The starting design is a nanobody modelled against a putative bacterial pterin-4-alpha-carbinolamine dehydratase. It sits across a helical face of this target and also touches its N-terminal loop.

Target sequence: MSAPDNHVLDQDELRAALERLDGWTLEGDRLRKRFELADFRAAIAFMVRVAFDAERLGHHPNWSNVYKTVDVEIWSHDLGGVSALCVELAQAMDDAAASSR

Starting nanobody: EVQLVESGGGVVQPGGSLRLSCAASGFTFSKYFMSWVRQAPGKGPEWVSYISAYMDIKRYADSVKGRFTISRDNSKNTLYLQMNSLRPEDTALYYCAKPGEGDGEGVLDLSSQGTLVTVSS

A model of the two together, with the target as the first chain:
């Protein structure tokens, strides 16, 4: 039995998701957010924590780290847009950042 | 160990309603997409519905849209399926399912016993 389909969200679903998410923007067909952590070690710890969430979800961010900053971009390559898994990963990242405070 | 225990099945007339429950243990329930799958007599498994872990995103098979509602209560580690306007073709053994982890897209494990729903006049 296959996993649930990962569909591109419609406008209403995207709007609702963006209202629940903290500081994410939709740029083109991609979710973007810059996280500022306390220092480099906090940024790495955040990324490691998110890696567990990404593996559990089966969806991974396109991201980069410079010192305490983590820049994130999430979309579905296969679907060409923002899917259910994309917004789920975004929420997991917000949760990981909040617990780091 | 992962355990999923379904309940709430029974015999109902066409047009009736049932609410299925799935008690989960042995894993962090709140972090997983959860699904309902059904298997009618003599047929293969059919995916019915899922609910996402965080954003309350729900999807349904076309055959049940508008009649079934999936929900979850993470504080009780419980998944639900509200089934309204039941039809004879909804007769099946209903399972809840958790996706696996790793490289593949989540493969559903149907190791639970399920709960039987019979819709007949």
């Amino acid at each position: 039995m296959s996993a649930p389909d990962n569909h591109v969200l419609d406008q209403d679903e995207l709007r609702a998701a963006l209202e629940r998410l903290d500081g994410w923007t939709l740029e083109g067909d991609r979710l973007r957010k810059r996280f500022e952590l306390a220092d480099f070690r906090a940024a790495i710890a955040f990324m490691v924590r998110v890696a567990f969430d990404a593996e559990r979800l089966g969806h991974h961010p396109n991201w980069s780290n410079v010192y305490k900053t983590v820049d994130v971009e999430i979309w579905s390559h296969d679907l060409g847009g923002v899917s259910a898994l994309c917004v789920e990963l975004a929420q997991a990242m917000d949760d990981a950042a909040a617990s780091s405070r | 160990e992962v355990q999923l225990v379904e309940s709430g099945g029974g015999v109902v007339q066409p047009g009736g309603s049932l609410r299925l429950s799935c008690a989960a243990s042995g894993f962090t329930f709140s972090k997983y997409f959860m699904s309902w799958v059904r298997q009618a007599p003599g047929k293969g498994p059919e995916w019915v519905s899922y609910i996402s872990a965080y954003m309350d995103i729900k999807r349904y098979a076309d055959s049940v849209k508008g009649r079934f509602t999936i929900s979850r209560d993470n504080s009780k580690n419980t998944l639900y399926l509200q089934m309204n306007s039941l039809r004879p073709e909804d007769t099946a053994l209903y399972y809840c399912a958790k996706p696996g982890e790793g490289d593949g897209e989540g493969v559903l494990d149907l190791s639970s016993q399920g709960t039987l729903v019979t819709v007949s006049s």

All structures and outcomes here are computed predictions, untested by experiment. Residues are numbered sequentially along each chain, not by an antibody scheme.

Binder M55 lies in a patch formed by target A17, R20, L21, V87, E88 and Q91. Binder S52 and the backbone of positions 53 to 55 hydrogen-bond to target E88. Binder K31, Y32 and E101 gather around target R56, while binder R59 forms a salt bridge with target E13. Every mutation is in the binder, and each mutant is compared with the baseline, the best design so far.

How does the design fare with A53H and M55V? It ranks lower, and the mutant cannot be placed reliably on the target. A short, branched valine may underfill the patch that methionine occupied, or histidine may crowd the loop beside target E88.

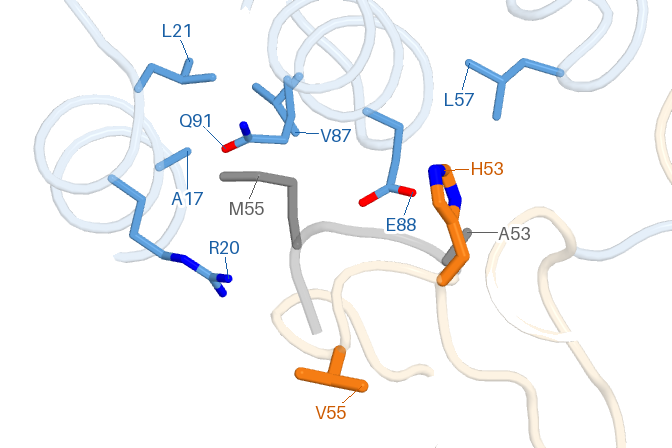
M55V and A53H are laid onto the earlier pose near target R20, L21 and E88, with old side chains gray, new ones orange and target residues blue. These views use one predicted model apiece and draw its polar contacts as dashes; the description keeps to bonds found in a majority of the models.

What does M55W do alone? It gives a predicted loss. No dependable binding geometry emerges, which suggests that tryptophan's bulky double ring is a poor fit where methionine lay against target A17, L21 and V87.

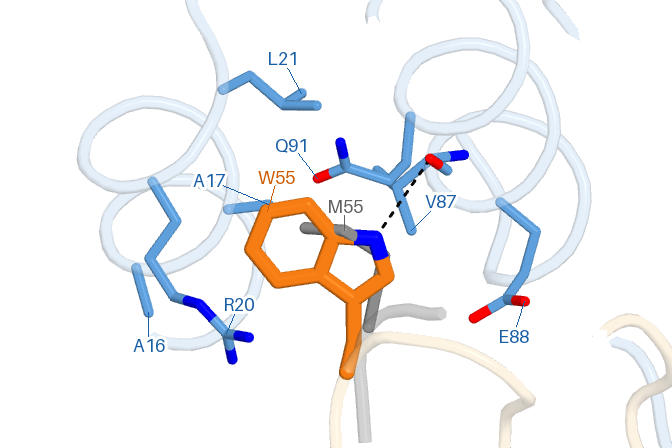
M55W is shown with target A17, R20, L21, V87 and E88.

What follows from I57V with V107L? The pair is computed to be unfavorable, and its placement is uncertain. Binder I57 rested on target L9 and A84, whereas V107 only grazed target M1. Shortening I57 may loosen a hydrophobic contact, though the two mutations are not separated.

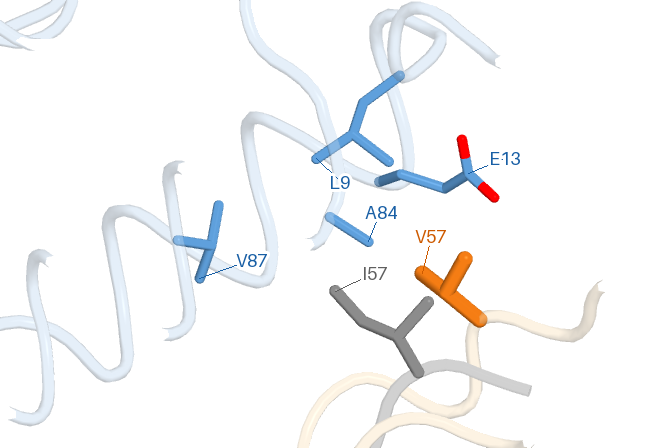
I57V appears beside target L9, E13, A84 and V87.

Where does a mutant with Y32Q and R59D rank? It ranks lower, with no convincing pose. Glutamine removes the ring that lay against target R56, and aspartate puts a negative charge where arginine paired with target E13. Either could be responsible.

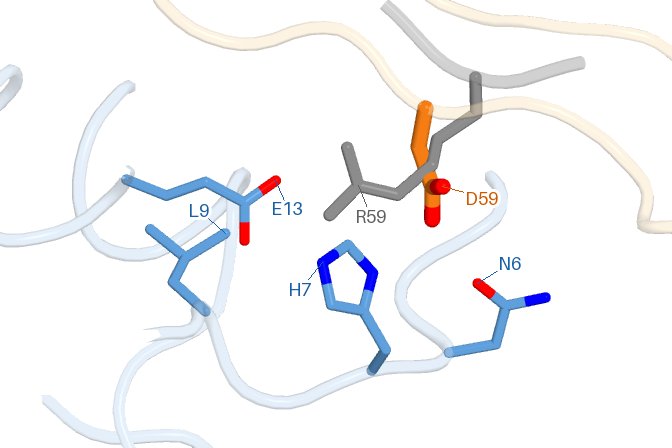
R59D is shown near target H7, L9 and E13.

How do S52T and I57A affect the design? A predicted loss follows, and the binder's position becomes unclear. Threonine keeps a hydroxyl, but its extra methyl may disturb the hydrogen bond to target E88. Alanine removes most of the side chain that reached target L9 and A84.

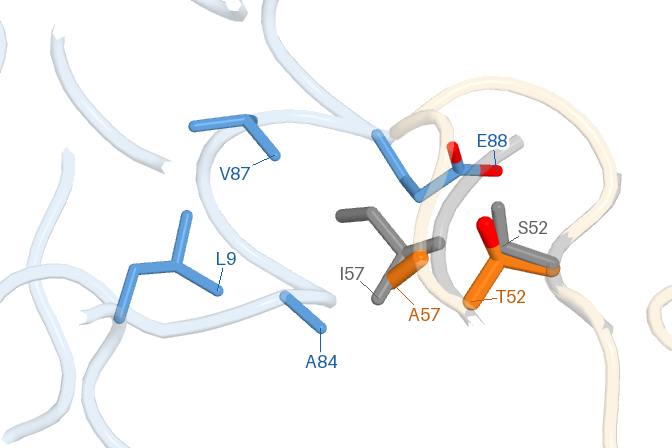
S52T and I57A are laid onto the earlier pose near target L9, A84 and E88.

What happens with E105L? The mutant ranks higher and becomes the baseline. Glutamate only brushed target A3 and G58, whereas leucine rests against target N6. Binder G104 gains a backbone hydrogen bond with target L57, and binder P45 meets target M1. Backbone hydrogen bonds from binder M55 to target R20 and from binder L108 to target M1 disappear. Replacing a little-used charge with a nonpolar side chain may help this loop settle against the target.

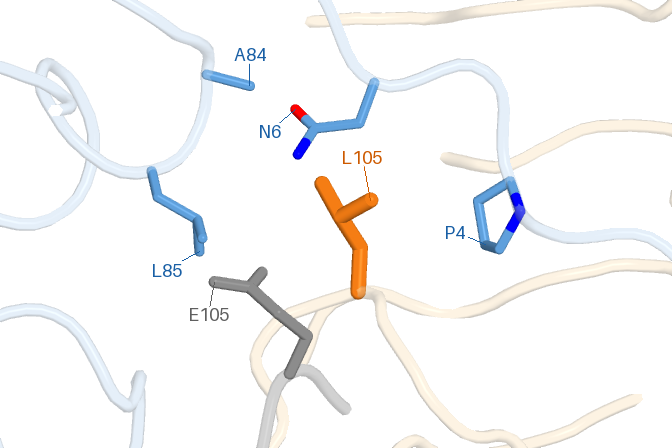
E105L is shown near target P4, N6 and L85, with the old binder laid onto the new pose.

Does the charge reversal D56R matter? The ranking is essentially unchanged, so the mutation is not kept. Aspartate skimmed target R20, and arginine skims target R20 and E88. Binder G102 gains a backbone hydrogen bond with target E55, but position 56 itself seems too peripheral for its charge to count for much.

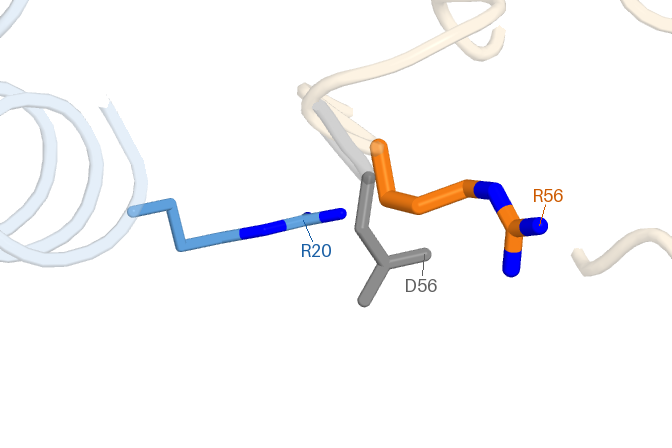
Binder mutation D56R appears beside target R20.

What is the effect of K31E with A53D? It is a large predicted loss, leaving no trustworthy pose. Binder K31 lay against target R56 despite their like charges, so glutamate might seem a natural partner. However, A53D brings a negative charge to a position whose backbone bonded to target E88. Repulsion there is plausible, although K31E may also contribute.

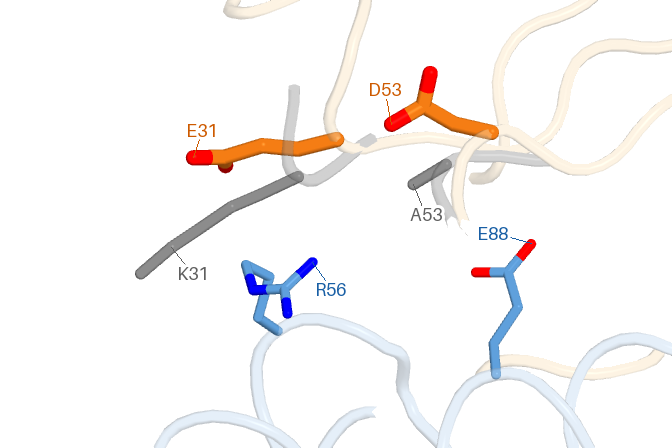
K31E and A53D are shown with target R56 and E88.

How do K31T, Y50Q and Y54H fare together? They rank far lower, and the complex is no longer predicted with confidence. The original side chains covered separate areas: K31 met target R56, Y50 met target P4, and Y54 met target E88 and Q91 while hydrogen-bonding to target R56. Smaller polar replacements may weaken several areas at once.

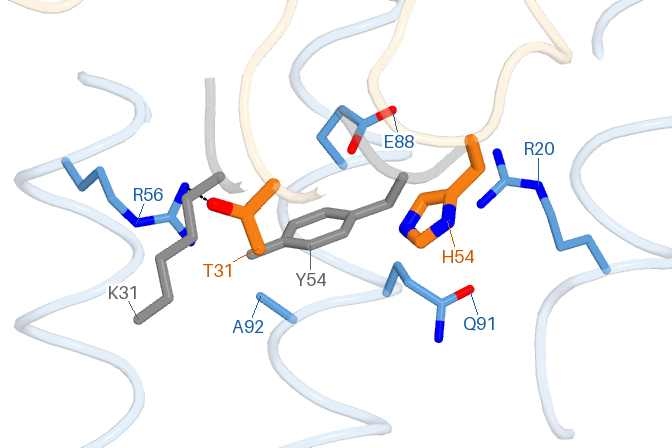
Y54H and K31T appear with target R20, R56, E88 and Q91.

What comes of R59K with G102A? The pair is computed to be strongly unfavorable, with no reliable placement. Lysine keeps the charge but lacks arginine's broad, forked end, which may suit target E13. Binder G102 made a backbone hydrogen bond with target R56, and alanine may restrict the loop shape that allows it.

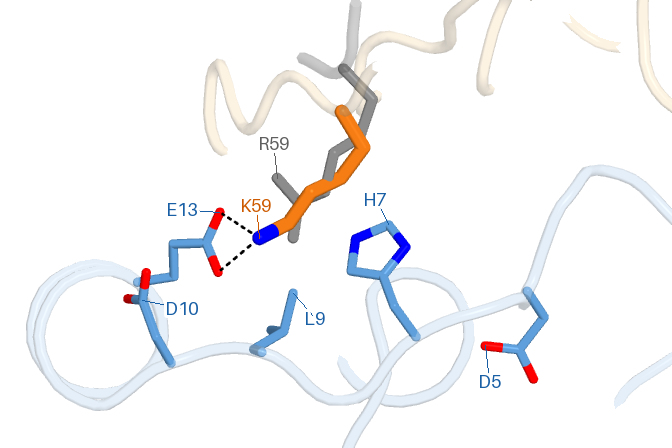
R59K is shown near target D5, H7 and E13.

Where do A53P and M55F leave the design? It ranks far higher, and both mutations join the baseline. Proline trades alanine's backbone hydrogen bond to target E88 for packing against that residue. Phenylalanine keeps methionine's contacts with target A17, R20, L21, V87, E88 and Q91. Binder Y54 now leans on target R20, giving up its hydrogen bond to target R56 and its packing with target E88, and binder G102 bonds to the backbone of target E55. The phenyl ring may fill the patch better and proline may stiffen the loop, but neither can take sole credit.

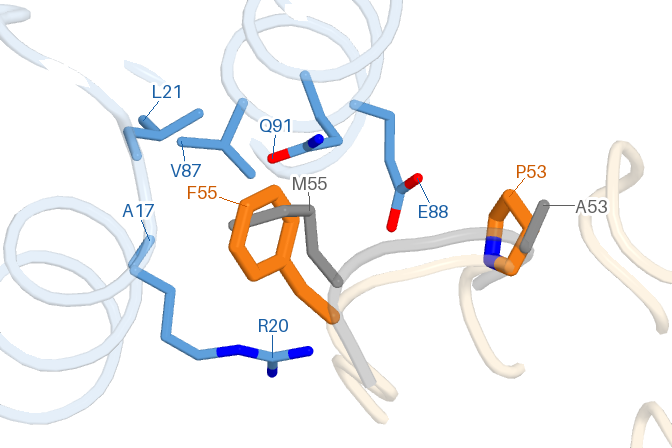
M55F and A53P are shown with target A17, R20, L21, V87, E88 and Q91.

What do D56G, G100L and E101D do? They bring a predicted gain, and all are carried forward. Position 56 still only grazes target E88, L100 has no persistent target contact, and D101 touches target R56 more lightly than glutamate did. These local contacts do not explain the gain. Elsewhere, binder R59 now lies against target D5 and binder K65 forms a salt bridge with it, so the benefit may be indirect.

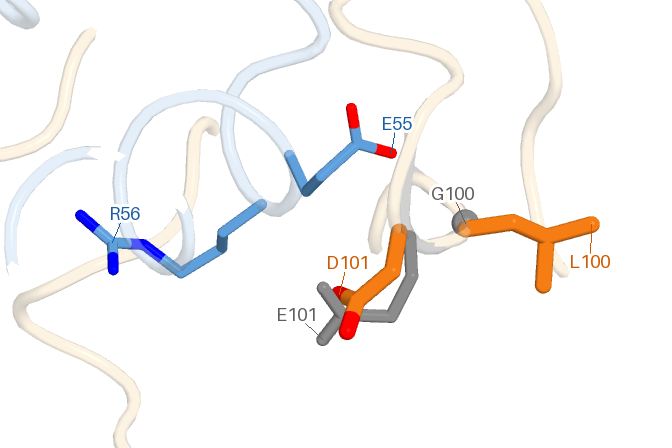
E101D and G100L appear near target E55 and R56.

How does Y54L with D101Y compare? This mutant ranks far lower. Leucine still reaches target Q91 and keeps the backbone bond to target E88, but a backbone hydrogen bond replaces tyrosine's packing against target R20. Y101 finds no steady partner. Binder F33, R59 and G102 also lose contacts with target L57, D5 and E55 respectively, suggesting a wider loosening despite a new contact between binder I57 and target E13.

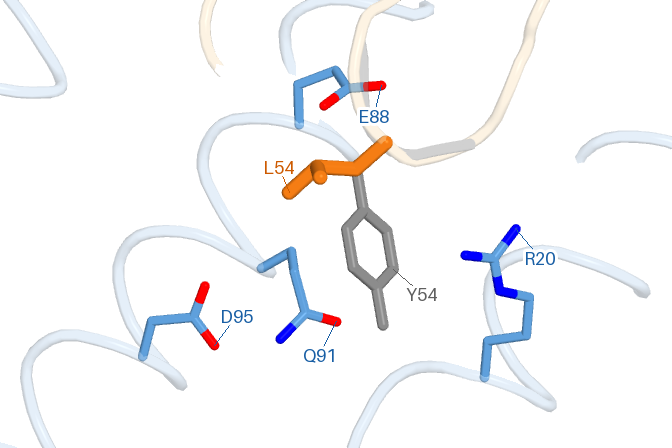
Y54L is shown with target R20, E88 and Q91.

What results from K31A, F33V and R59Y? The predicted loss is large. A31 preserves the packing and backbone bond with target R56. By contrast, F33 covered target L57, A84, L85 and E88, and valine scarcely reaches L85. Y59 loses the salt bridge to target E13 and the hydrogen bond to target D5, and the bridge from binder K65 to D5 also goes. The contacts point toward positions 33 and 59 without isolating either.

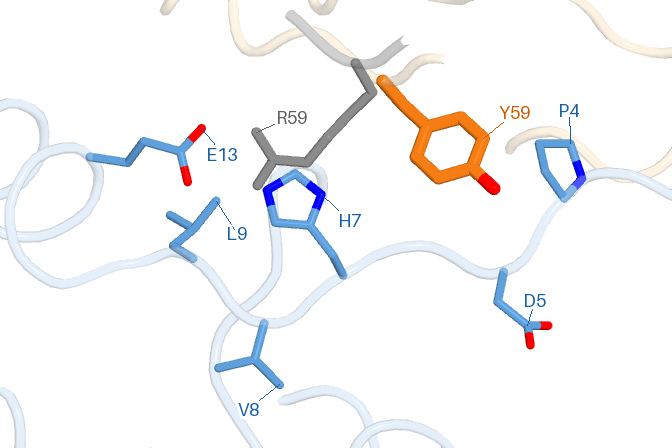
R59Y appears near target D5, H7 and E13.

What if P53A and D101E restore two starting residues? The change is computed to be unfavorable. Alanine recovers its backbone hydrogen bond to target E88, and glutamate again rests on target R56, so regained contacts need not mean a better design. Because F55 remains, the result suggests that P53, D101 or both have value of their own.

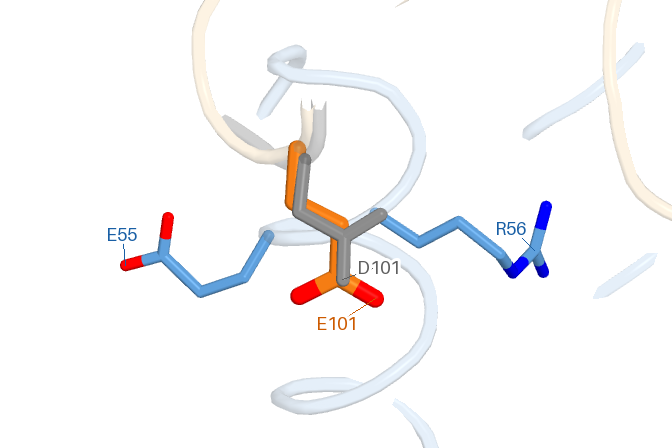
D101E is shown beside target E55 and R56.

How does the combination of Y54R, G106H and D109E rank? It ranks lower. Arginine gains a salt bridge with target D95 but gives up tyrosine's packing against target R20. H106 merely brushes target A3, and position 109 still has no steady contact. Binder K65 loses its bridge to target D5, and binder G104 its backbone bond with target L57, which may outweigh the new charge pair.

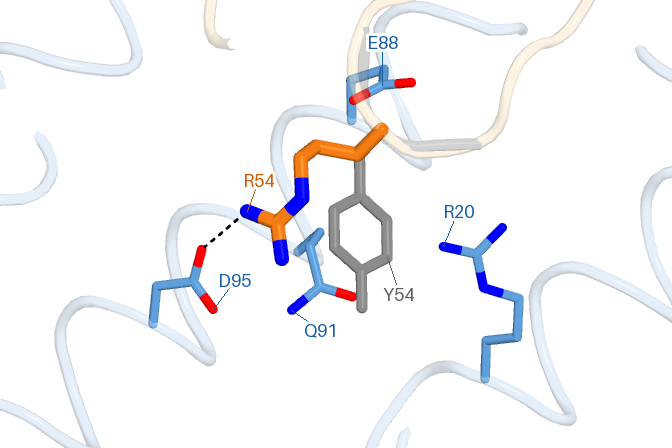
Y54R appears with target R20, E88, Q91 and D95.

What happens with S52K and F55Y? A large predicted loss results, and no credible pose is found. Lysine could attract target E88 but may be too long for the space where serine bonded to it. Tyrosine adds a hydroxyl that may be hard to accommodate near target L21 and V87.

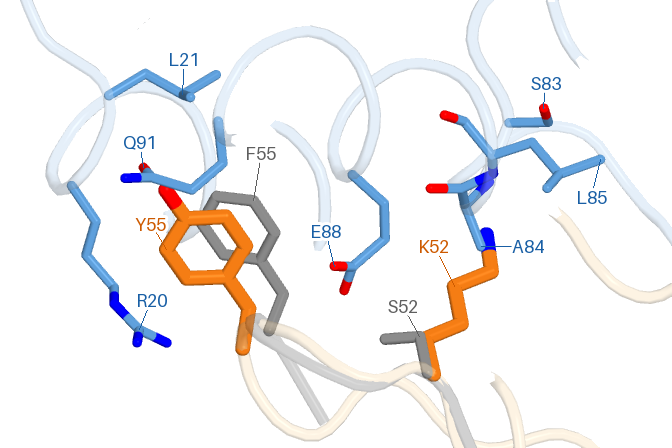
F55Y and S52K are laid onto the earlier pose near target R20, L21, L85 and E88.

The best design overall carries A53P, M55F, D56G, G100L, E101D and E105L. It ranks far higher than the start, and its interface is predicted with confidence.

Final nanobody: EVQLVESGGGVVQPGGSLRLSCAASGFTFSKYFMSWVRQAPGKGPEWVSYISPYFGIKRYADSVKGRFTISRDNSKNTLYLQMNSLRPEDTALYYCAKPLDGDGLGVLDLSSQGTLVTVSS

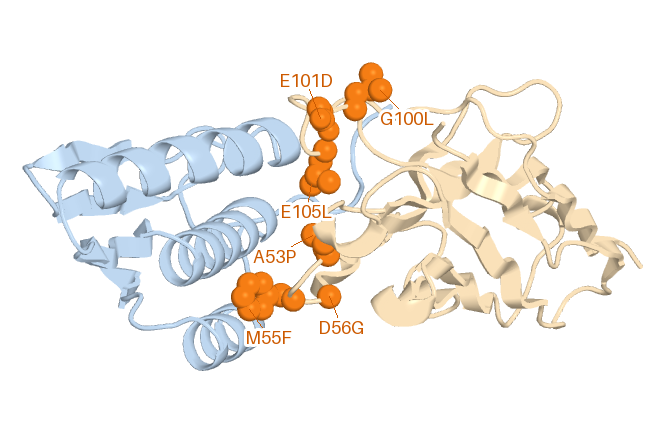
The final complex shows the target in pale blue and the binder in pale orange, with side chains that differ from the start as orange spheres.

Against this target, the predictions favor a compact loop around target E88, with a small hydrogen-bonding serine at binder position 52, proline at 53, tyrosine at 54, and phenylalanine at 55 filling the patch by target A17, L21 and V87. An aromatic F33 and an aliphatic I57 extend the binder's hydrophobic contact. Binder R59 and K65 supply positive charges for target E13 and D5, while binder K31 and Y32 flank target R56. Binder G102 and G104 pair with the target's backbone, and leucine is preferred to glutamate at 105.

The predictions disfavor tryptophan at binder position 55. With less certainty, since these mutations come in combinations, they also argue against valine or tyrosine at 55, larger residues at 52 or 102, histidine or aspartate at 53, smaller side chains at 33 or 57, and replacing Y54 or R59.